The target is pseudoazurin from Hyphomicrobiales.

Target sequence: MLNKGAAGAMVFEPSFTKIAPGDTITFVPTDKSHNVEAFKGLIPEGATQFKSKPNEQVQIKFDAPGAYVIKCTPHVAMGMVALVQVGDAPANLEAIKTAELPNMVRKRLDADIAKITQ

Starting antibody Fv, numbered sequentially along each chain: VH: QVQLVQSGAEVKKPGASVKVSCKGSGYTFTDYFIHWVRQAPGQRLEWIGEIDPLYLTTKYNQKFKGRVTLTVDISASTAYMELSSLRSEDTAVYYCARFGLNETQPIGFDIWGQGTLVTVSS VL: DVVMTQSPLSLPVTPGEPASISCRSSQSLLFSGKSEFLNWYLQKPGQSPQLLIYGASNRFSGVPDRFSGSGSGTDFTLKISRVEAEDVGVYYCMQDFLAPFTFGQGTKVEIK

This is the structural model for those sequences.
């Protein structure tokens, strides 16, 4: 989690990650004042909601297959989002593609969506 | 001093193209999106599109579909807007604007160019 | 497209008196329960627009405290507590939630 990265200000790096169901991702707060939160409504049905404290390194296990939009709570309006693909062919991808989101969020999320694989 | 300086006024005939430049100075050019907005006489401001000067990605107002192209020359810290197939209703003042950010949210258009009058007449 | 509607479109004022401008959006500009994607600009005669208010209520750097913004969701207000001669011009609201970004019609403030 960065105040500035390769994609601009307030970013996750990498912003896209593909994993298998049951795998864990460690979210590292490289710069301060960031957290990770599952974007409500943009995670798979049956997935566990989560929200870390600011500056907390956290490990999140991803059991439910599908696409997960991850946000930094205080910086989501600036487009601080990430996408985690859990398994193949995420069933909830269309809901993510069509969600009404602030312009910067939509743009960064669409760049990540382009990396989705079957 | 942070500023955006645009190229001078243009007079064009219908069917021609125009390319307006917008040079940024006093800040790191690739840190901010450049947006383009126009104002026809007696009309409200109208958003044309945006360009990310770092990754060269664009988004356009559908109203201008196929007629507008936004580009940048990073080495010159300059953005360009090209509008083709000009019509008399394209007569307007064209502005470039920087889309500002603070630590927690977008600020909107915090720096504007001085405007470029484009007149389309036969 | 999000439609932005301002009222009044013309606002003659006496210097020293308050002014109030309304802006309504065709859909909510509230994101995540706290972020409002609504800006206010002033375009003085012969000049480029200049930013006054962002996020519905935040004054941009250098903007006098006689300007204030309020509102949420679909209804927003710009207030000038005591209008000065330098405040004349056209005021625009703009939404920066969804592309295309859209502006209100403008409110022309002038000294009567």
């Amino acid at each position: 989690m960065l105040n500035k990265g390769a994609a601009g200000a307030m970013v996750f790096e990498p912003s896209f990650t593909k994993i298998a169901p049951g795998d864990t991702i460690t979210f590292v707060p490289t710069d301060k004042s960031h957290n990770v939160e599952a974007f409500k409504g943009l995670i798979p049905e049956g997935a566990t909601q989560f929200k870390s404290k600011p500056n907390e390194q956290v490990q999140i296990k991803f059991d439910a297959p599908g696409a997960y939009v991850i946000k930094c709570t205080p910086h989501v309006a600036m487009g601080m989002v990430a996408l985690v693909q859990v398994g193949d062919a995420p069933a909830n991808l269309e809901a993510i593609k069509t969600a009404e989101l602030p312009n910067m969020v939509r743009k960064r999320l669409d760049a990540d969506i382009a990396k989705i694989t079957q | 001093q942070v500023q955006l300086v645009q190229s001078g006024a243009e007079v064009k005939k219908p069917g021609a193209s125009v390319k307006v430049s917008c040079k940024g100075s006093g800040y790191t050019f690739t840190d901010y999106f450049i947006h383009w907005v126009r104002q026809a006489p007696g009309q409200r401001l109208e958003w044309i599109g945006e360009i990310d000067p770092l990754y060269l990605t664009t988004k356009y107002n559908q109203k201008f579909k196929g007629r507008v192209t936004l580009t940048v020359d990073i080495s010159a810290s300059t953005a360009y807007m090209e509008l083709s197939s000009l019509r008399s209703e394209d007569t307007a003042v064209y502005y470039c604007a920087r889309f500002g950010l603070n630590e927690t949210q977008p600020i909107g258009f915090d720096i504007w160019g001085q405007g470029t009058l484009v007149t389309v007449s036969s | 497209d999000v439609v932005m509607t301002q009222s009044p479109l013309s606002l003659p004022v006496t210097p020293g008196e308050p002014a109030s401008i309304s802006c309504r959006s065709s859909q909510s500009l509230l994101f995540s329960g706290k972020s409002e994607f609504l800006n206010w600009y002033l375009q003085k005669p012969g000049q480029s627009p200049q930013l006054l208010i962002y996020g519905a209520s935040n004054r941009f750097s250098g903007v006098p405290d006689r300007f204030s913004g309020s509102g949420s969701g679909t209804d927003f207000t710009l207030k000038i507590s005591r209008v000065e001669a330098e405040d004349v011009g056209v005021y625009y609201c703009m939404q920066d939630f969804l592309a295309p970004f859209t502006f209100g019609q403008g409110t022309k403030v002038e000294i009567k």

Every structure and change in binding described here is predicted, not measured.

## Trial 1: light L98W

Light L98, in CDR-L3, rests against target E100. Light L98W likely makes the antibody a looser binder than the starting sequence, which remains the working design. The variant cannot be placed reliably on the target, so its contacts are unknown. An indole may simply be too bulky for the space leucine fills.

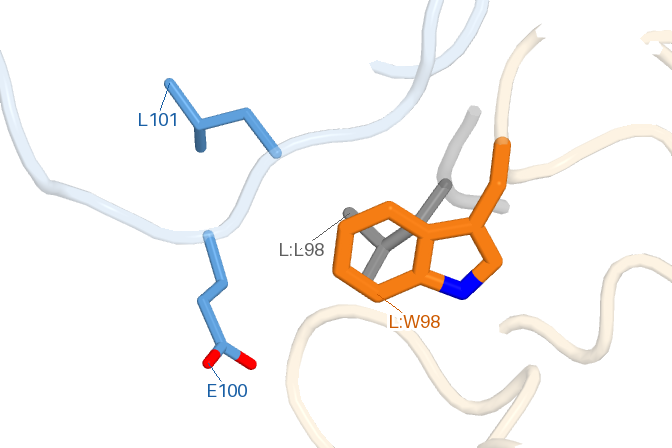
Light L98W beside target E100 and L101, with the old side chain gray, the new one orange and target residues blue. In every panel, a dashed line is a polar contact in that particular model; the text goes by what most predictions agree on, which may be fewer bonds.

## Trial 2: heavy D31I + light F97R

Heavy D31, in CDR-H1, forms a salt bridge with target K4. Light F97, in CDR-L3, lies against target L101 and P102 and shares a backbone hydrogen bond with target N103. With these swaps, predicted binding gets much worse, and neither is kept. No dependable pose emerges. The pair removes a complementary charge and puts a charged group at a nonpolar contact, and either could be responsible.

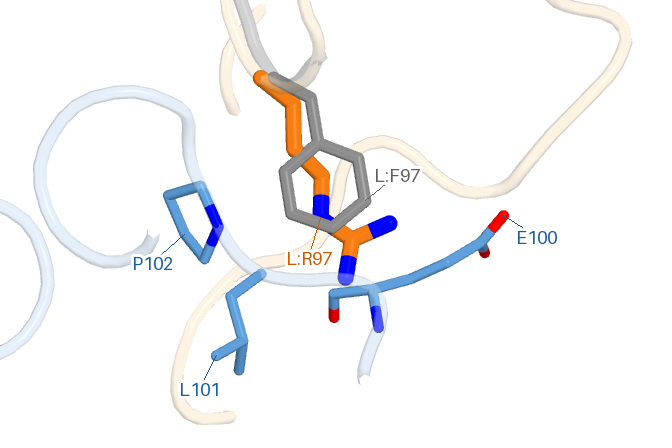
Light F97R, overlaid on the working design's pose, with target E100, L101 and P102.

## Trial 3: light F97L

This swap replaces only the light F97 ring that covers target L101 and P102. Judged against the working design, the variant's modelled hold on the target is looser, so phenylalanine stays. The new binding geometry is uncertain. Leucine is still hydrophobic, but it may cover this patch less fully than a flat ring, which is a good partner for proline.

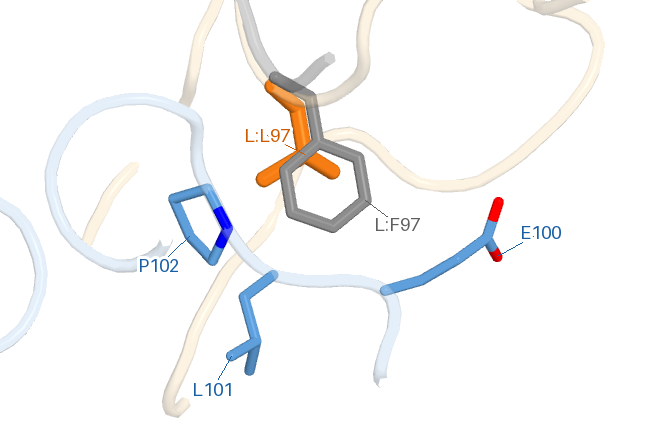
Light F97L beside target E100, L101 and P102.

## Trial 4: heavy T57D

Heavy T57, in CDR-H2, hydrogen-bonds to target K107. With heavy T57D, computed affinity is about maintained, and the working design keeps threonine. The aspartate lies against target K107 and forms a salt bridge with it, while heavy E50 loses its own bridge to that lysine. One charge pair appears to replace another for little net gain.

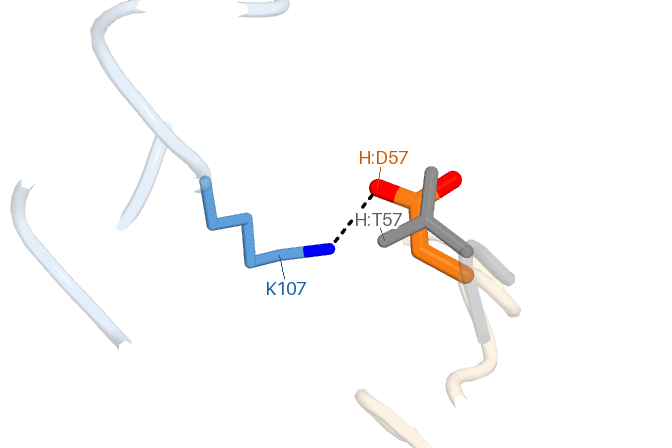
Heavy T57D beside target K107.

## Trial 5: heavy Q105I + light F101Q

Heavy Q105, in CDR-H3, only grazes target M78, while light F101, in CDR-L3, sits against target N103. Under these swaps, expected affinity moves downward, and both are dropped.

Heavy I105 remains marginal, and light Q101 hardly reaches target N103. That asparagine gains hydrogen bonds to light D96 and A99 but loses those to heavy E50 and K59. Heavy P106 also loses its packing against target A77. The light F101 ring may help hold target N103 toward the heavy chain, though neither swap is tested alone.

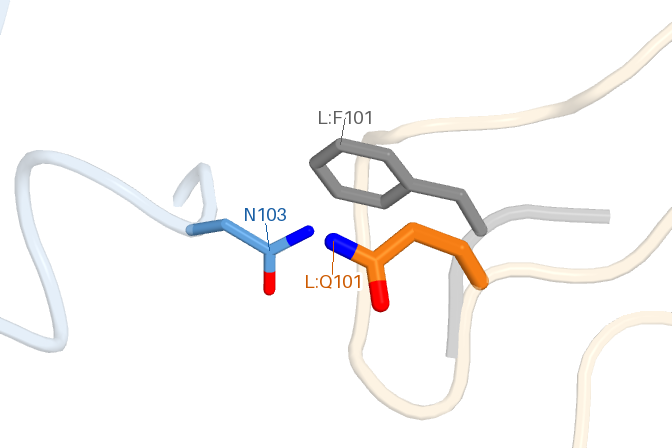
Light F101Q beside target N103.

## Trial 6: heavy D52V + light S35G

Heavy D52, in CDR-H2, makes only faint contact with target K107, as does light S35, in CDR-L1, with target A77. The pair's predicted effect on binding is strongly unfavorable, and the working design stands. There is no trustworthy pose, and such slight original contacts do not explain the loss. Removing an acid near a lysine could matter, as could loosening a loop with glycine.

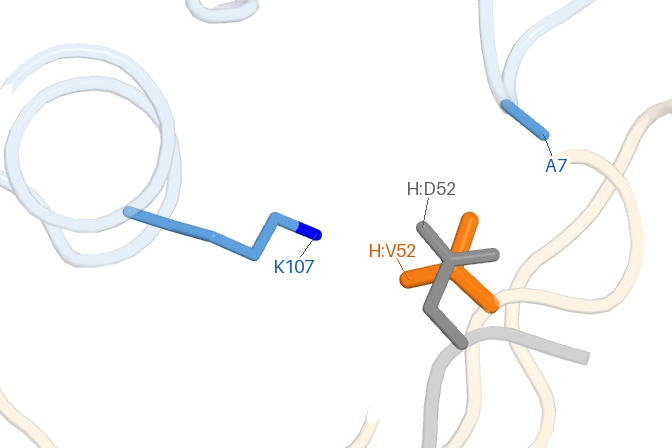
Heavy D52V beside target A7 and K107.

## Trial 7: heavy E103A + light F97R

Heavy E103, in CDR-H3, brushes target M10, H75 and M78, and light F97 covers target L101 and P102. Together, the swaps likely make a far looser binder than the working design, and neither is carried forward. The model settles on no clear arrangement. Both variants carrying light F97R fare badly, which casts suspicion on arginine at this nonpolar patch without isolating it.

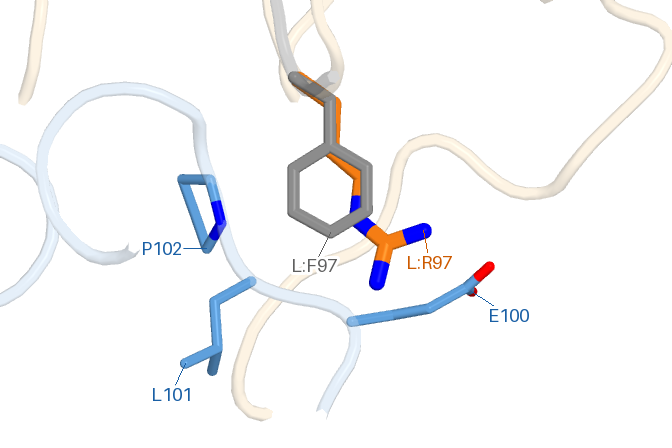
Light F97R beside target E100, L101 and P102.

## Trial 8: light S35W

The small light S35 side chain in CDR-L1 only just reaches target A77. With tryptophan there, predicted binding gets much better, and the variant becomes the working design.

Light W35 presses against target V76 and A77, both in a helix. Elsewhere, heavy L101 gains contact with target M104, and light F37 gives up its packing against target A77. This single swap accounts for the gain, probably because the broad indole buries hydrophobic surface that serine leaves exposed.

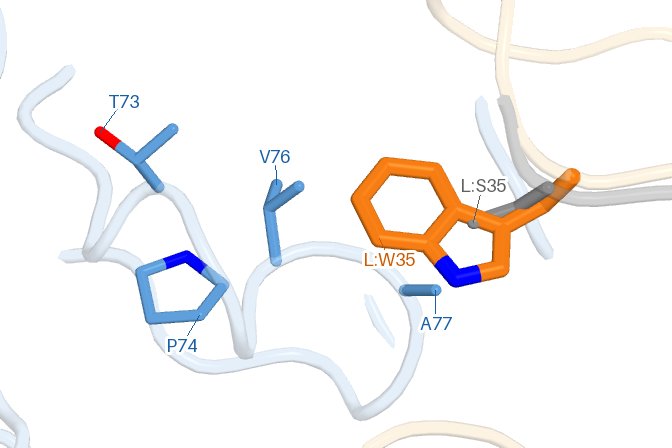
Light S35W beside target T73, P74, V76 and A77.

## Trial 9: light S32W + light F97L

Light S32, in CDR-L1, skims target K71, and light F97 rests on target L101 and P102. Judged against the working design, this variant's computed hold is far looser, and it is set aside. Its placement is too uncertain to give contacts. Light F97L is already unfavorable alone in trial 3. A bulky light W32 may add to the cost, but its share is unknown.

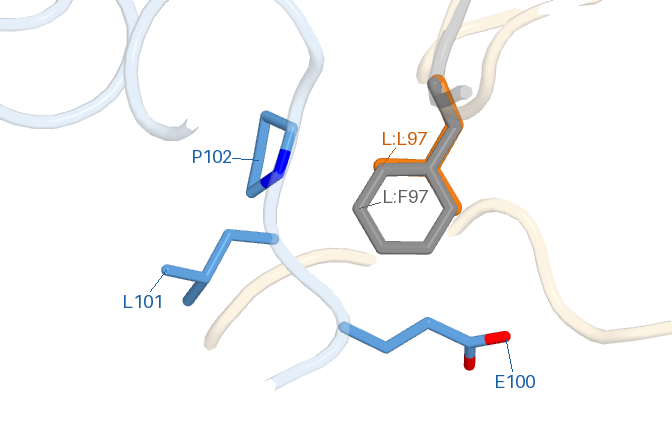
Light F97L beside target E100, L101 and P102.

## Trial 10: heavy Y55I + light S32D

Heavy Y55, in CDR-H2, lies along target loop residues A6 and A7 and hydrogen-bonds to their backbone. Light S32 scarcely meets target K71. With both swaps, predicted affinity is improved, and they enter the working design.

Light D32 forms a salt bridge with target K71, while heavy I55 keeps only glancing contact with the loop. Heavy F33 takes over from heavy L101 against target M104, and light F31 gains packing against target A77. The new charge pair plausibly helps, but the credit cannot be divided. The tyrosine's hydrogen bonds appear dispensable in this combination.

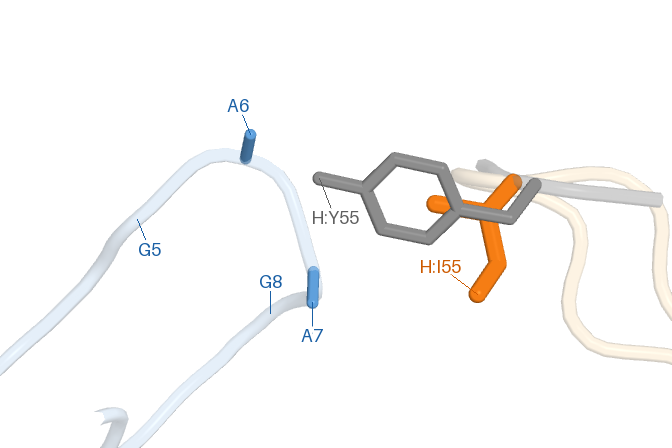
Heavy Y55I beside target G5, A6, A7 and G8.

## Trial 11: heavy F33D + light F97L

Heavy F33, in CDR-H1, leans on target M104 and K107, and light F97 on target L101 and P102. Under these swaps, modelled affinity hardly moves, so the working design is unchanged.

Heavy D33 forms a salt bridge with target K107. Light L97 keeps its contact with target P102 and its backbone bond to target N103, but no longer covers target L101. Light F31 loses its packing against target A77. Given trial 3, a gain from the aspartate may be offsetting a loss from the leucine.

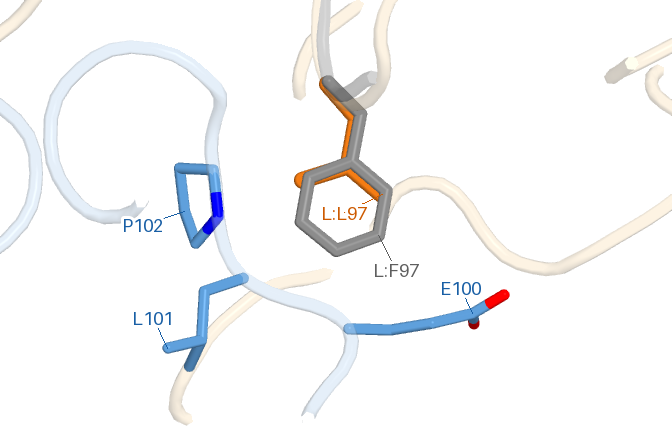
Light F97L beside target E100, L101 and P102.

## Trial 12: light A99H + light F101A

Both CDR-L3 residues meet target N103, light A99 faintly and light F101 closely. The pair's computed effect on binding is unfavorable, and it is not adopted.

Light H99 nestles against target N103 and hydrogen-bonds to it, and light D96 adds a backbone bond. Light A101 has no lasting target contact, and heavy E50 and K59 lose their bonds to the asparagine. As in trial 5, this suggests that the ring supports a heavy-chain bonding arrangement that new light-chain bonds do not make up for.

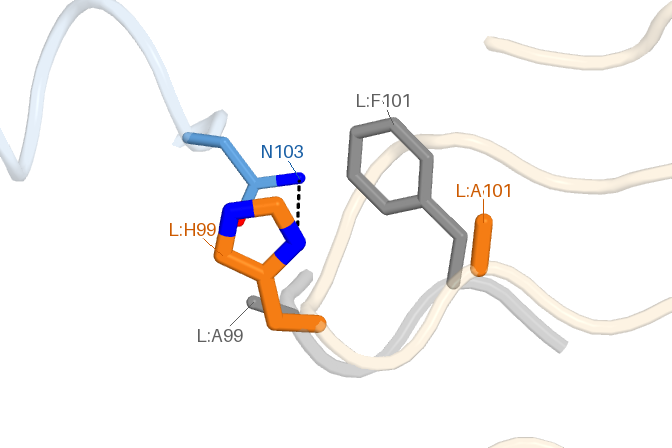
Light A99H + light F101A beside target N103.

## Trial 13: heavy F33D + light D32L

Heavy F33 contacts target M104 and K107, and light D32 pairs with target K71. These swaps likely make a tighter binder than the working design, and both are carried forward.

Heavy D33 again bridges to target K107, while light L32 trades the salt bridge for nonpolar contact with target F39. Packing is lost between light F31 and target A77, and between light W35 and target P74. Together with trial 11, this suggests that an acid suits target K107 better than a ring does. The leucine may also help by extending the hydrophobic face of CDR-L1, but neither swap is isolated.

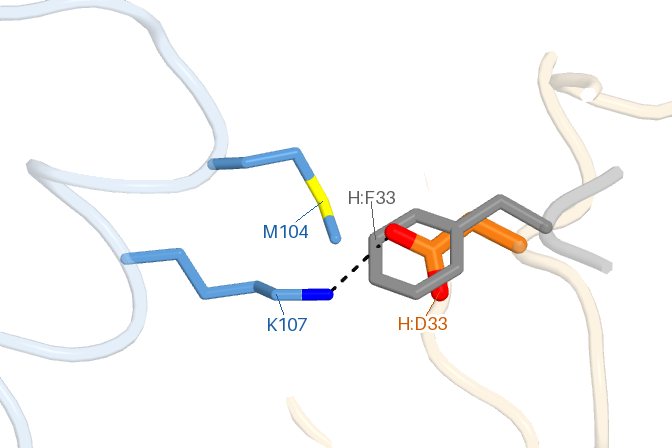
Heavy F33D beside target M104 and K107.

## Trial 14: heavy N102D + heavy E103D

In CDR-H3, heavy N102 grazes target M78, and heavy E103 brushes target M10, H75 and M78. With two aspartates, predicted binding stays about where it was, and the working design is retained. The same faint contacts persist, so these side chains probably sit too far out for such modest changes to matter.

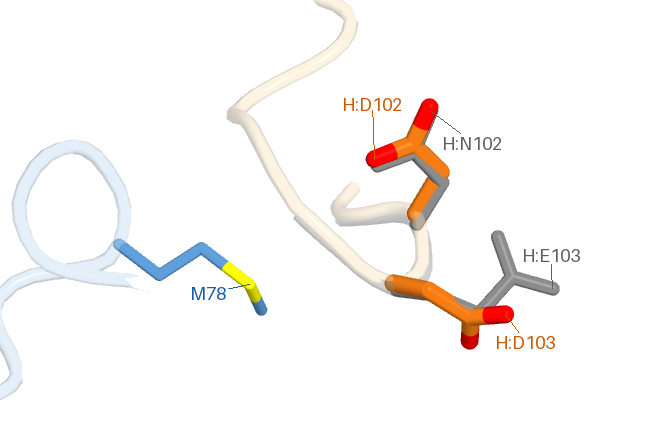
Heavy N102D + heavy E103D beside target M78.

## The best design and what the target wants

The best design comes from trial 13 and is predicted to bind far better than the start. It differs from the start by heavy F33D + heavy Y55I + light S32L + light S35W.

Final sequence: VH: QVQLVQSGAEVKKPGASVKVSCKGSGYTFTDYDIHWVRQAPGQRLEWIGEIDPLILTTKYNQKFKGRVTLTVDISASTAYMELSSLRSEDTAVYYCARFGLNETQPIGFDIWGQGTLVTVSS VL: DVVMTQSPLSLPVTPGEPASISCRSSQSLLFLGKWEFLNWYLQKPGQSPQLLIYGASNRFSGVPDRFSGSGSGTDFTLKISRVEAEDVGVYYCMQDFLAPFTFGQGTKVEIK

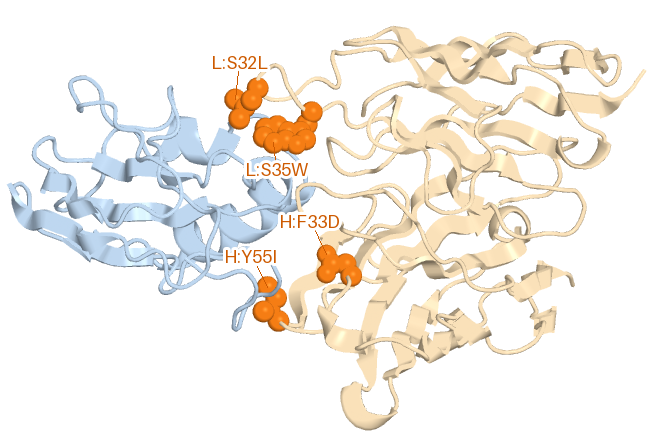
The final complex, with the target pale blue, the binder pale orange and side chains that differ from the start as orange spheres.

The predictions favor a hydrophobic CDR-L1 over target F39, V76 and A77. Light W35 is the clearest gain, alongside the existing light F31. Light position 32 can take either an aspartate toward target K71 or, as in the best design, a leucine toward target F39. Heavy L101 and P106 add nonpolar contacts with target M78 and A77, respectively.

Along target E100 to N103, the predictions favor keeping light F97, L98 and F101, with heavy E50 and K59 hydrogen-bonding to target N103. They also favor acids facing two target lysines: heavy D33 and D52 at target K107, and heavy D31 at target K4. An acid at heavy 57, or aspartates at heavy 102 and 103, brings no evident benefit.

Avoid tryptophan at light 98 and leucine at light 97, each of which weakens predicted binding alone. On the less direct evidence of paired swaps, also avoid arginine at light 97, losing the ring at light 101, and nonpolar replacements for heavy D31 or D52.